# Shaping a minibinder against a Bradyrhizobium histidine kinase

Our target is the dimerisation and phosphoacceptor domain of a signal transduction histidine kinase from Bradyrhizobium. The site is a long, mostly helical surface, rich in alanine, valine, leucine and isoleucine, with polar residues scattered among them. Facing it is a 64-residue minibinder made of two helices joined by a loop.

Target sequence: MGDPFAASESERRYRQVQAELAHANRVVTMGQITGSIAHEVNQPITAAVIRAQAALRWLGREPPDLGEVRELLTQVVRNAARAGEVVGRIRDIIKKVPPGRTCWRSTARSAK

Starting binder: MDIEELKEILEAIKKGEKIALNILPNFDGKSPFFIRFADFLIRDLQKIEKKIEKLLKKEKKKKN

Structure prediction before any mutation:
């Protein structure tokens, strides 16, 4: 039986990065960068998903068209890497903007 | 059907999966839309991987 040891490692990695993501979400919700960044990440992810779906269709043909599958998967990797680059820039921006606290504004008054 | 091409496709799939797994946690908590698309990408790549592995196994039997 396929014991998902990779799934266990992915689960731990997922949790470790969630703290970084929560910090990034706070920066994004400040409104300075939300629209632009969301668009920049959304475009390559959407392009990758569409191309993966298309690759499944070419694989479902009889015979499957491996040339089309290979081309589409090349584009999936390219678009996923682009999304990763954008995510990396978001994380860099967050490091430059110290959060101060979990609450961005008026923390001193509401801390009690 | 070319075994080397199937192996190359399989490696591209695994690379895509790794990248998508690294992206997925970074979107959690901000937009269900991003999480949903990244999750779909991983699931679709796993489906493609399974199909390619079956084809590769079949072609190896023909060669041998």
């Amino acid at each position: 039986m396929g014991d998902p040891f990779a799934a266990s490692e992915s689960e731990r990695r997922y949790r470790q990065v969630q703290a970084e993501l929560a910090h990034a979400n706070r920066v994004v919700t400040m409104g300075q960068i939300t629209g632009s960044i969301a668009h920049e990440v959304n475009q390559p992810i959407t392009a990758a998903v569409i191309r993966a779906q298309a690759a499944l269709r070419w694989l479902g043909r009889e015979p499957p068209d491996l040339g089309e599958v290979r081309e589409l998967l090349t584009q999936v990797v390219r678009n996923a890497a682009r999304a990763g680059e954008v995510v990396g820039r978001i994380r860099d921006i967050i490091k430059k903007v110290p959060p101060g606290r979990t609450c961005w504004r008026s923390t001193a008054r509401s801390a009690k | 059907m070319d075994i080397e091409e199937l192996k190359e496709i399989l490696e591209a799939i695994k690379k895509g999966e790794k990248i998508a797994l690294n992206i997925l946690p970074n979107f959690d908590g901000k937009s269900p839309f991003f999480i949903r698309f990244a999750d779909f990408l991983i699931r679709d790549l796993q489906k493609i991987e399974k199909k390619i592995e079956k084809l590769l196994k079949k072609e190896k039997k023909k060669k041998n």

Every structure and binding effect we discuss is computed, and none has been measured. Each variant makes one mutation in the running best, which at first is the starting binder.

## 1. Asp28Glu

We begin in the binder's loop, where Asp28 has no lasting contact with the target. Put Asp28Glu against the running best, and predicted binding is a tie. Glutamate carries the same charge a little farther out but finds no partner either, so we keep aspartate.

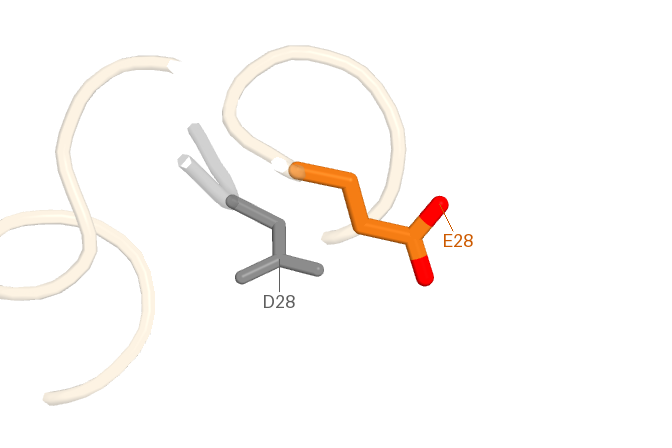
Asp28Glu, with the old binder overlaid on the new pose and no target residue near enough to draw; close-ups show the old side chain in gray, the new in orange and target residues in blue. Here and below, any dashes link polar atoms that lie close in one sampled model; only those that persist from model to model count as bonds in the text.

## 2. Leu6Lys

Leu6, early in the binder's first helix, rests against the target's Leu66. Swap in Leu6Lys and the binder is predicted to end up far weaker. The variant has no reliable pose, so we cannot read its contacts. A plausible explanation is that a charged side chain spoils the hydrophobic cover over Leu66. Leucine stays.

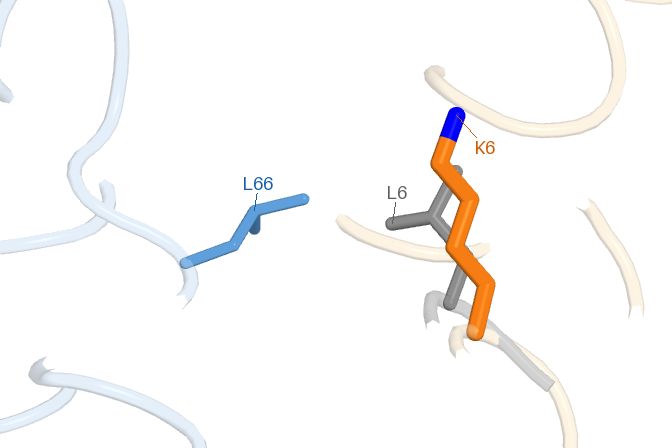
Leu6Lys near target Leu66, with the variant overlaid on the earlier pose.

## 3. Ala12Ile

Farther along that helix, Ala12 only grazes the target's Leu73 and Val77. Judged against the running best, the Ala12Ile variant has a firmer predicted hold. Isoleucine reaches the target's Arg70 and Leu73, and elsewhere the binder's Phe34 picks up target Ile90. The larger hydrophobic side chain probably fills space that a methyl group leaves open. This becomes our running best.

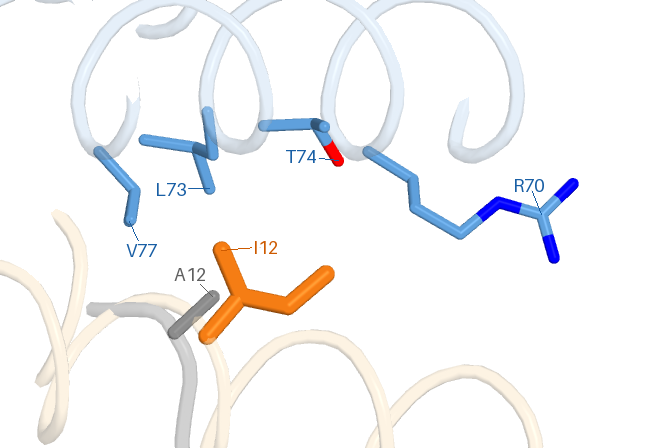
Ala12Ile with target Arg70, Leu73, Thr74 and Val77.

## 4. Lys30Phe

Back in the binder's loop, Lys30 makes no consistent contact. With Lys30Phe, computed binding is equivalent to the running best. The ring finds nothing to settle against, although the binder's Asn26 gains a backbone hydrogen bond to target Arg91. Added hydrophobic surface seems to offer little without a partner, and we keep lysine.

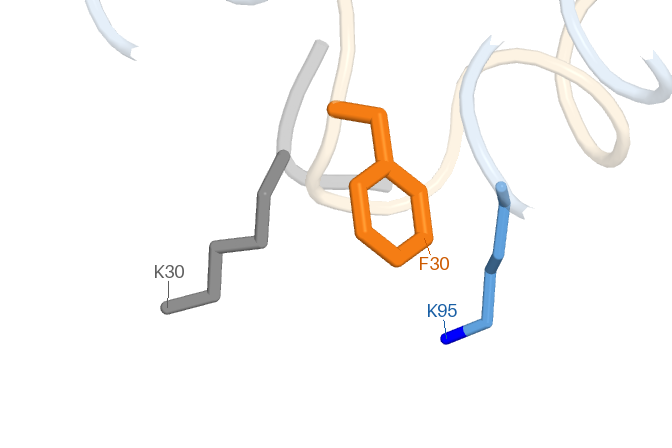
Lys30Phe near target Lys95, with the old binder overlaid on the new pose.

## 5. Glu8Asp

Glu8, on the binder's first helix, forms a salt bridge with the target's Arg70. As a result of Glu8Asp, predicted affinity is neither gained nor lost. The shorter acid still makes the bridge, which may explain the tolerance. The binder's Glu5 and Ile12 lose touch with Arg70, and its Phe34 with Ile90, at no evident cost. Glutamate stays.

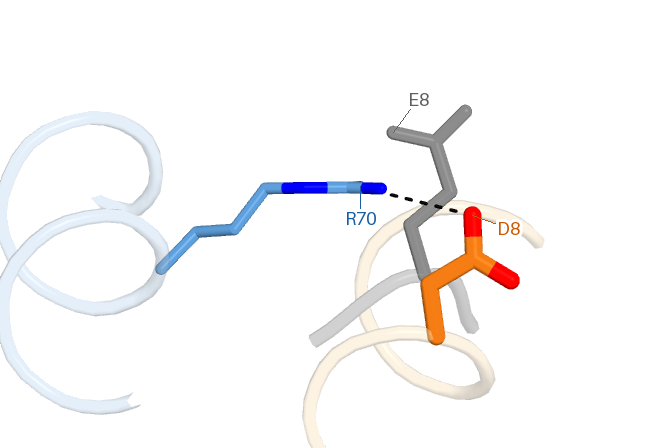
Glu8Asp with target Arg70.

## 6. Leu55Tyr

Late in the binder's second helix, Leu55 just brushes the target's Leu59 and Pro64. Between Leu55Tyr and the running best, predicted binding comes out even. Tyrosine sits more fully against both residues, but the binder's Asn26, Phe27 and Phe34 lose contacts with target Arg91, Val87 and Ile90, respectively. The gain at one end may be offset at the other. We keep leucine.

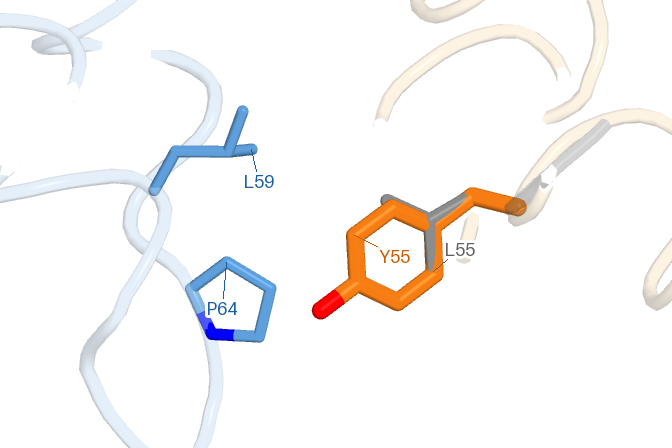
Leu55Tyr near target Leu59 and Pro64, with the old binder overlaid on the new pose.

## 7. Phe33Val

Phe33, near the start of the binder's second helix, lies against the target's Ala24 and Asn42. Swap in Phe33Val and the binder is expected to bind much like the running best. Valine retains Ala24 but lets go of Asn42, while the binder's Glu5 loses its bridge to Arg70 and its Phe34 loses Ile90. The ring appears dispensable, though we carry it forward.

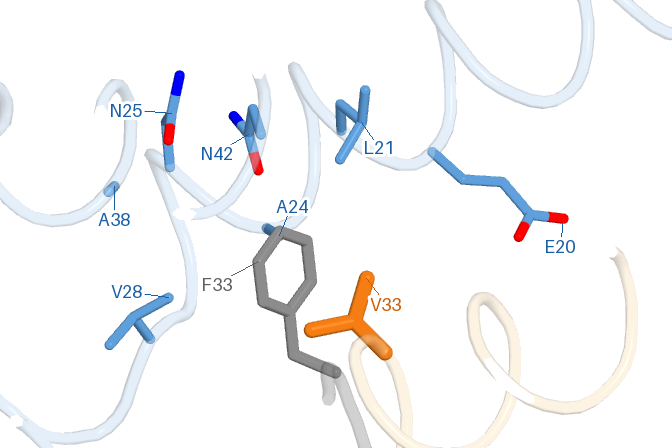
Phe33Val with nearby target residues, including Ala24, Val28, Ala38 and Asn42.

## 8. Phe33Leu

Now the same phenylalanine, with its contacts to target Ala24 and Asn42, becomes leucine. Compared with the running best, the Phe33Leu variant's modelled hold is neither firmer nor looser. Leucine only skims Ala24, and some binder contacts with target Arg70 and Arg91 fall away. Together with valine, this suggests that position 33 asks for no particular hydrophobic shape. Phenylalanine remains.

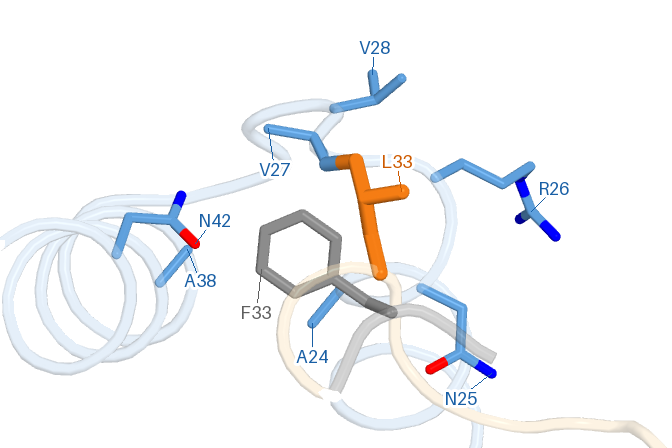
Phe33Leu with nearby target residues, including Ala24, Asn25, Ala38 and Asn42.

## 9. Lys47Gln

Lys47, on the binder's second helix, leans on the target's Leu56. For Lys47Gln, the binding prediction matches the running best. Glutamine leans on the same leucine, so the contact probably comes from the side chain's carbon atoms and does not need the charge. We keep lysine.

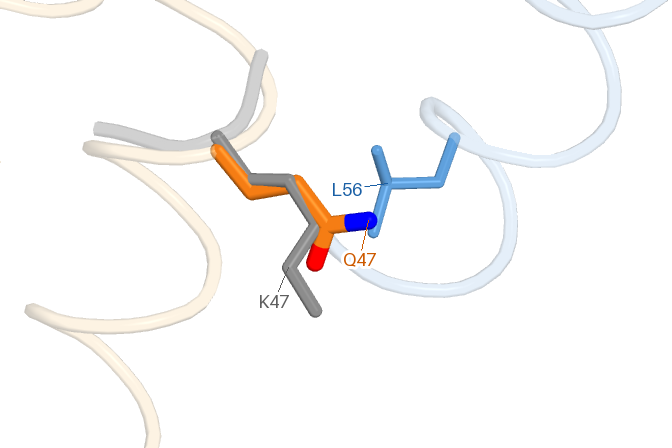
Lys47Gln with target Leu56.

## 10. Asp44Thr

One helical turn earlier, the binder's Asp44 hydrogen-bonds to the target's Gln53. Asp44Thr leaves predicted affinity about where it was. Threonine gives up the bond and instead nestles against target Ala52 and Gln53, perhaps a fair exchange. The binder's Glu5 and Ile12 also lose Arg70, and its Phe34 loses Ile90. Aspartate stays.

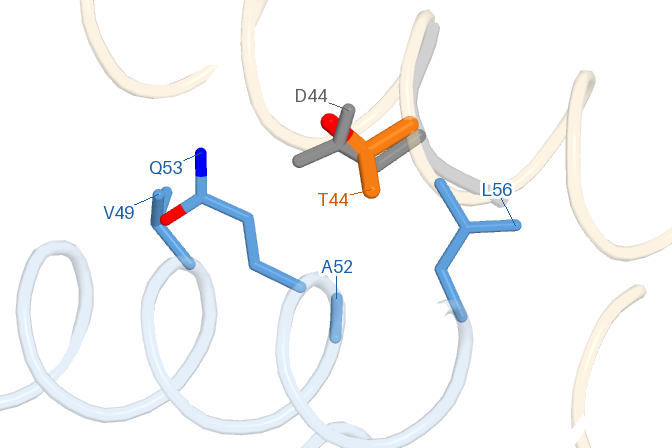
Asp44Thr with target Val49, Ala52, Gln53 and Leu56.

## 11. Phe37Lys

Phe37, on the binder's second helix, sits against the target's Ile45. Set Phe37Lys against the running best, and the predicted binding advantage goes to the variant. Lysine keeps the Ile45 contact and adds hydrogen bonds to target Asn42 and Thr46, although the binder's Phe34 loses Ile90.

Think of lysine as a greasy stalk with a polar tip. The stalk can cover isoleucine while the tip donates hydrogen bonds that a phenyl ring cannot, which likely suits this mixed patch. Lys37 joins Ile12 in the running best.

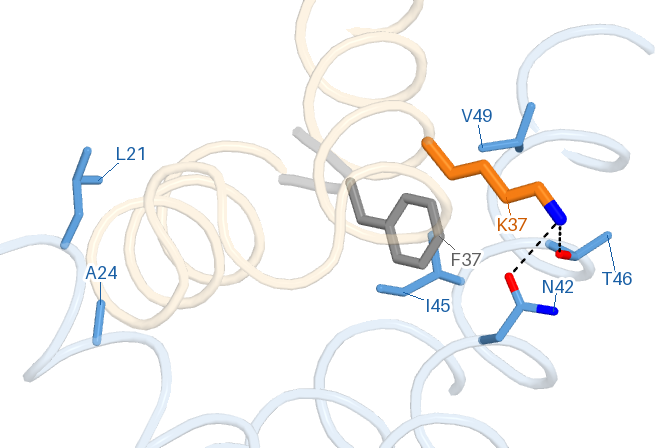
Phe37Lys with nearby target residues, including Asn42, Ile45, Thr46 and Val49.

## 12. Ala38Ser

Next door, the binder's Ala38 makes only glancing contact with target Ile45. Bring in Ala38Ser and predicted binding ends up level with the running best. Serine is just as marginal, and its hydroxyl finds no target partner. The binder's Asn26 loses its hydrogen bond to Arg91 without apparent penalty. We keep alanine.

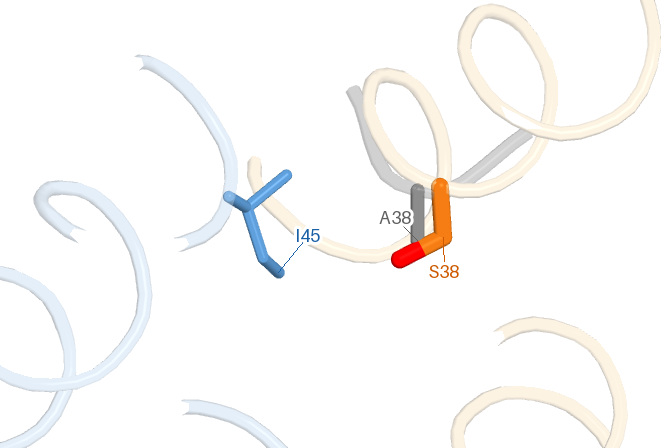
Ala38Ser with target Ile45.

## 13. Lys30Ser

We return to the binder's Lys30, which in the current running best lightly brushes target Val28. Judged against that design, Lys30Ser has about the same predicted grip. The pose shifts, serine meets the target's Met30, and the binder's Lys37 loses its bond to Asn42. Since both a large ring and a small hydroxyl are tolerated, this loop position looks permissive. Lysine stays.

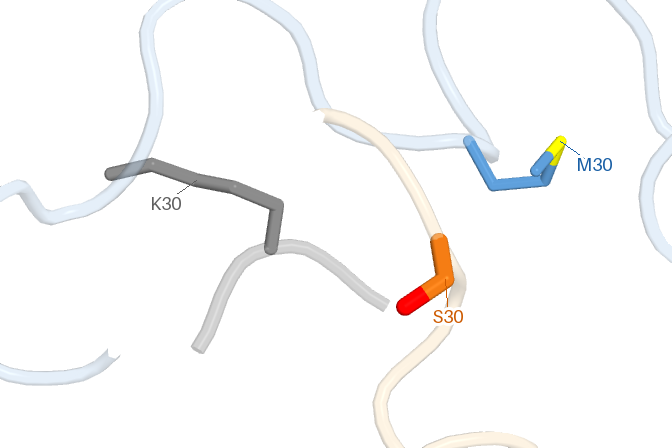
Lys30Ser near target Met30, with the old binder overlaid on the new pose.

## 14. Ser31Leu

The neighbouring loop residue, Ser31, has no persistent contact with the target. With Ser31Leu, computed binding is on a par with the running best. Leucine reaches the target's Ala38, but the binder's Lys37 loses its hydrogen bonds to both Asn42 and Thr46. Either these changes cancel, or those bonds are only part of what lysine offers. We keep serine.

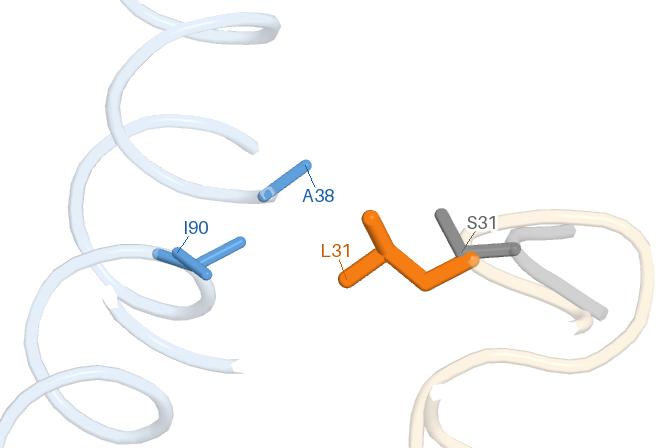
Ser31Leu with target Ala38 and Ile90.

## 15. Leu45Phe

In the middle of the binder's second helix, Leu45 rests on the target's Val76. As a result of Leu45Phe, predicted affinity is lost. Phenylalanine still touches Val76, and the binder's Ile48 gains target Leu59, but its Asp44 loses Leu56 and its Lys37 loses the bond to Asn42.

That bond also disappears in variants that tie, so it is unlikely to be the whole story. The rigid ring may be too bulky here, nudging the helix out of its fit. Leucine stays.

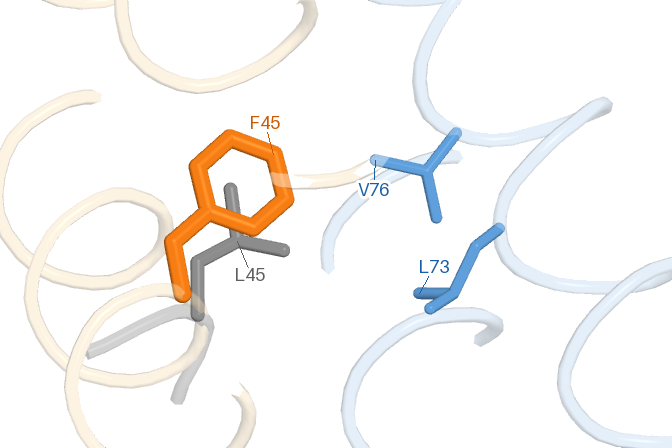
Leu45Phe with target Leu73 and Val76.

## 16. Phe27Gln

Phe27, in the binder's loop, covers the target's Val87 and Ile90. For Phe27Gln versus the running best, the binding prediction is a draw. Glutamine makes no stable contact, and the binder's Asn26 also lets go of Arg91. The contacts do not explain why these losses cost so little. We keep phenylalanine.

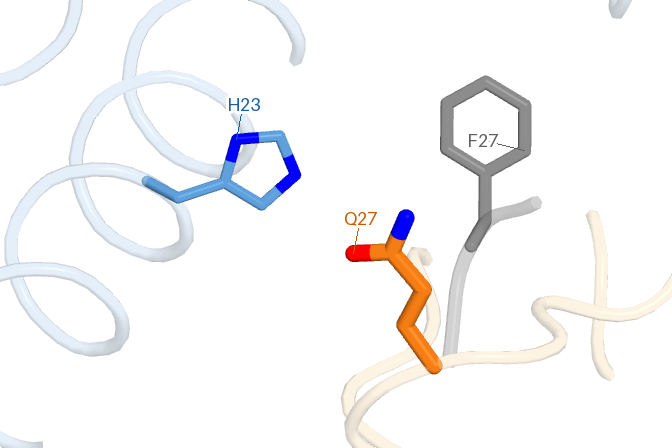
Phe27Gln near target His23, with the old binder overlaid on the new pose.

## 17. Lys51Arg

Lys51, on the binder's second helix, lies across the target's Leu56 and Leu59. Swap in Lys51Arg and the binder is expected to bind about as well as the running best. Arginine covers the same leucines, presumably because it also has a long aliphatic stem. Elsewhere, the binder's Ile23 gains target Ala80 while its Asn26 loses Arg91. Lysine remains.

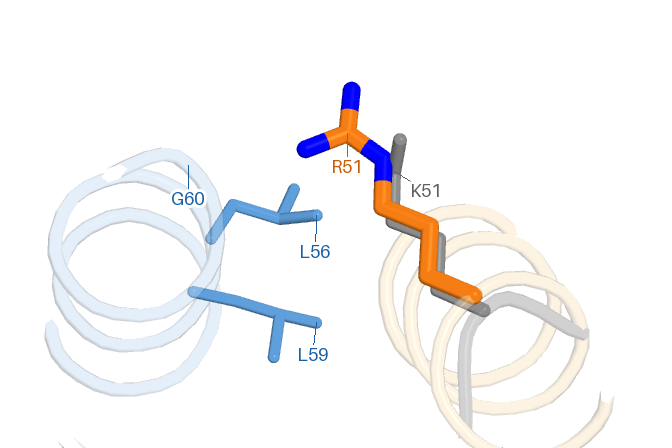
Lys51Arg with target Leu56, Leu59 and Gly60.

## 18. Glu5Lys

Glu5, on the binder's first helix, touches target Leu66 and forms a salt bridge with Arg70. Relative to the running best, the Glu5Lys variant's modelled hold is essentially unchanged. Lysine keeps Leu66 but cannot make the bridge, and the binder's Asn26 and Phe27 lose contacts with Arg91 and Val87. Tolerance of a reversed charge suggests that this bridge contributes little, perhaps because Glu8 also serves Arg70. Glutamate stays.

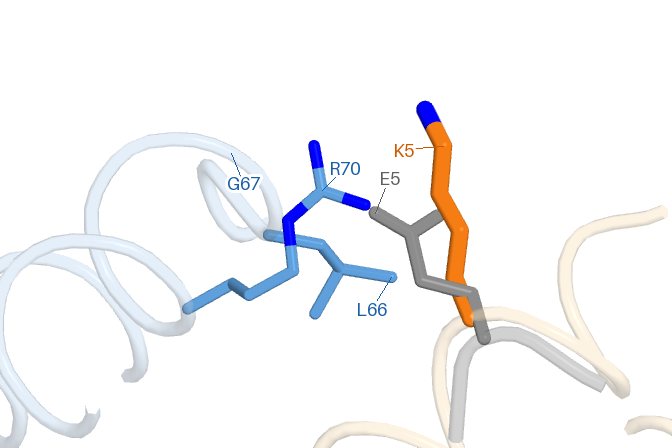
Glu5Lys with target Leu66, Gly67 and Arg70.

## 19. Ile23Leu

Late in the binder's first helix, Ile23 lies over the target's Ala83 and Gly84. Ile23Leu brings neither a gain nor a loss in predicted affinity. Leucine retains Ala83 and drops Gly84, so this flat patch seems to accept either branching pattern. We keep isoleucine.

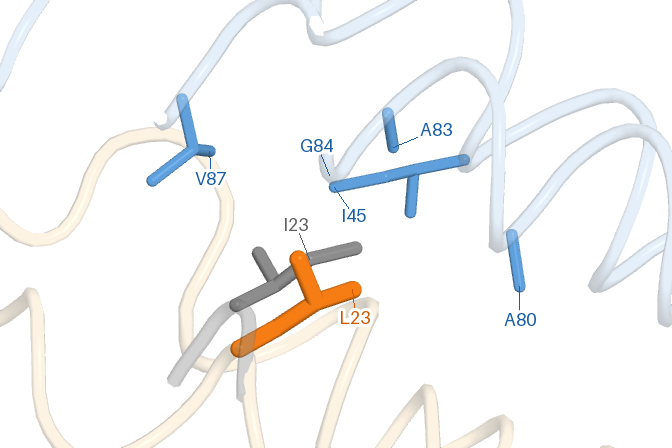
Ile23Leu with target Ile45, Ala80, Ala83, Gly84 and Val87.

## The resulting design

The overall best carries Ala12Ile and Phe37Lys. It is predicted to bind far better than the starting design, and its interface is modelled with confidence.

Final binder: MDIEELKEILEIIKKGEKIALNILPNFDGKSPFFIRKADFLIRDLQKIEKKIEKLLKKEKKKKN

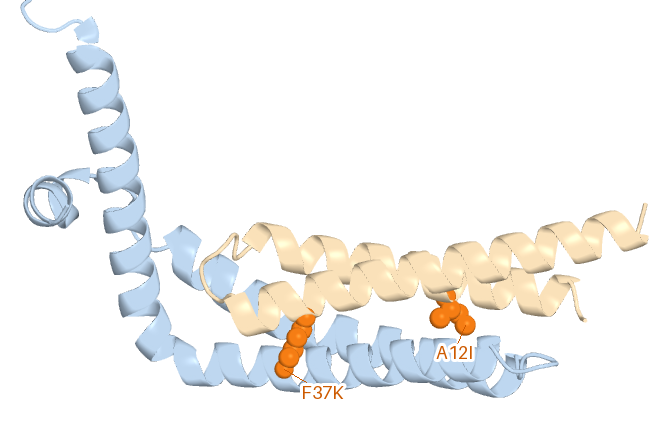
The whole final complex, with the target in pale blue, the binder in pale orange and the side chains at Ala12Ile and Phe37Lys as orange spheres.

## What this target wants

The predictions favor a continuous hydrophobic face along both binder helices. On the first, Leu6, Ile9, Ile12 and Ile13 cover the target from Leu66 to Leu73, and Ile19 and Ile23 continue over Ala80 to Gly84. On the second, Phe34, Leu41, Leu45, Ile48 and Ile52 meet target residues including Val41, Val49, Val76, Leu56 and Leu59. Several of these positions are never mutated, so their importance rests on modelled contacts alone.

The clearest preferences are for leucine at binder positions 6 and 45, and for a hydrophobic side chain larger than alanine at 12. At 37, the predictions favor lysine, which can lie along target Ile45 while reaching Asn42 and Thr46. They argue against a positive charge at 6 and a bulky ring at 45.

Elsewhere there is latitude. Either acid at binder position 8 pairs with target Arg70, and long polar side chains at 47 and 51 can cover Leu56. The loop substitutions leave predicted binding about the same, as do those at 5, 23, 33, 38, 44 and 55. So an extra contact is not enough in itself: the predictions favor matching each side chain's size and polarity to the patch it faces.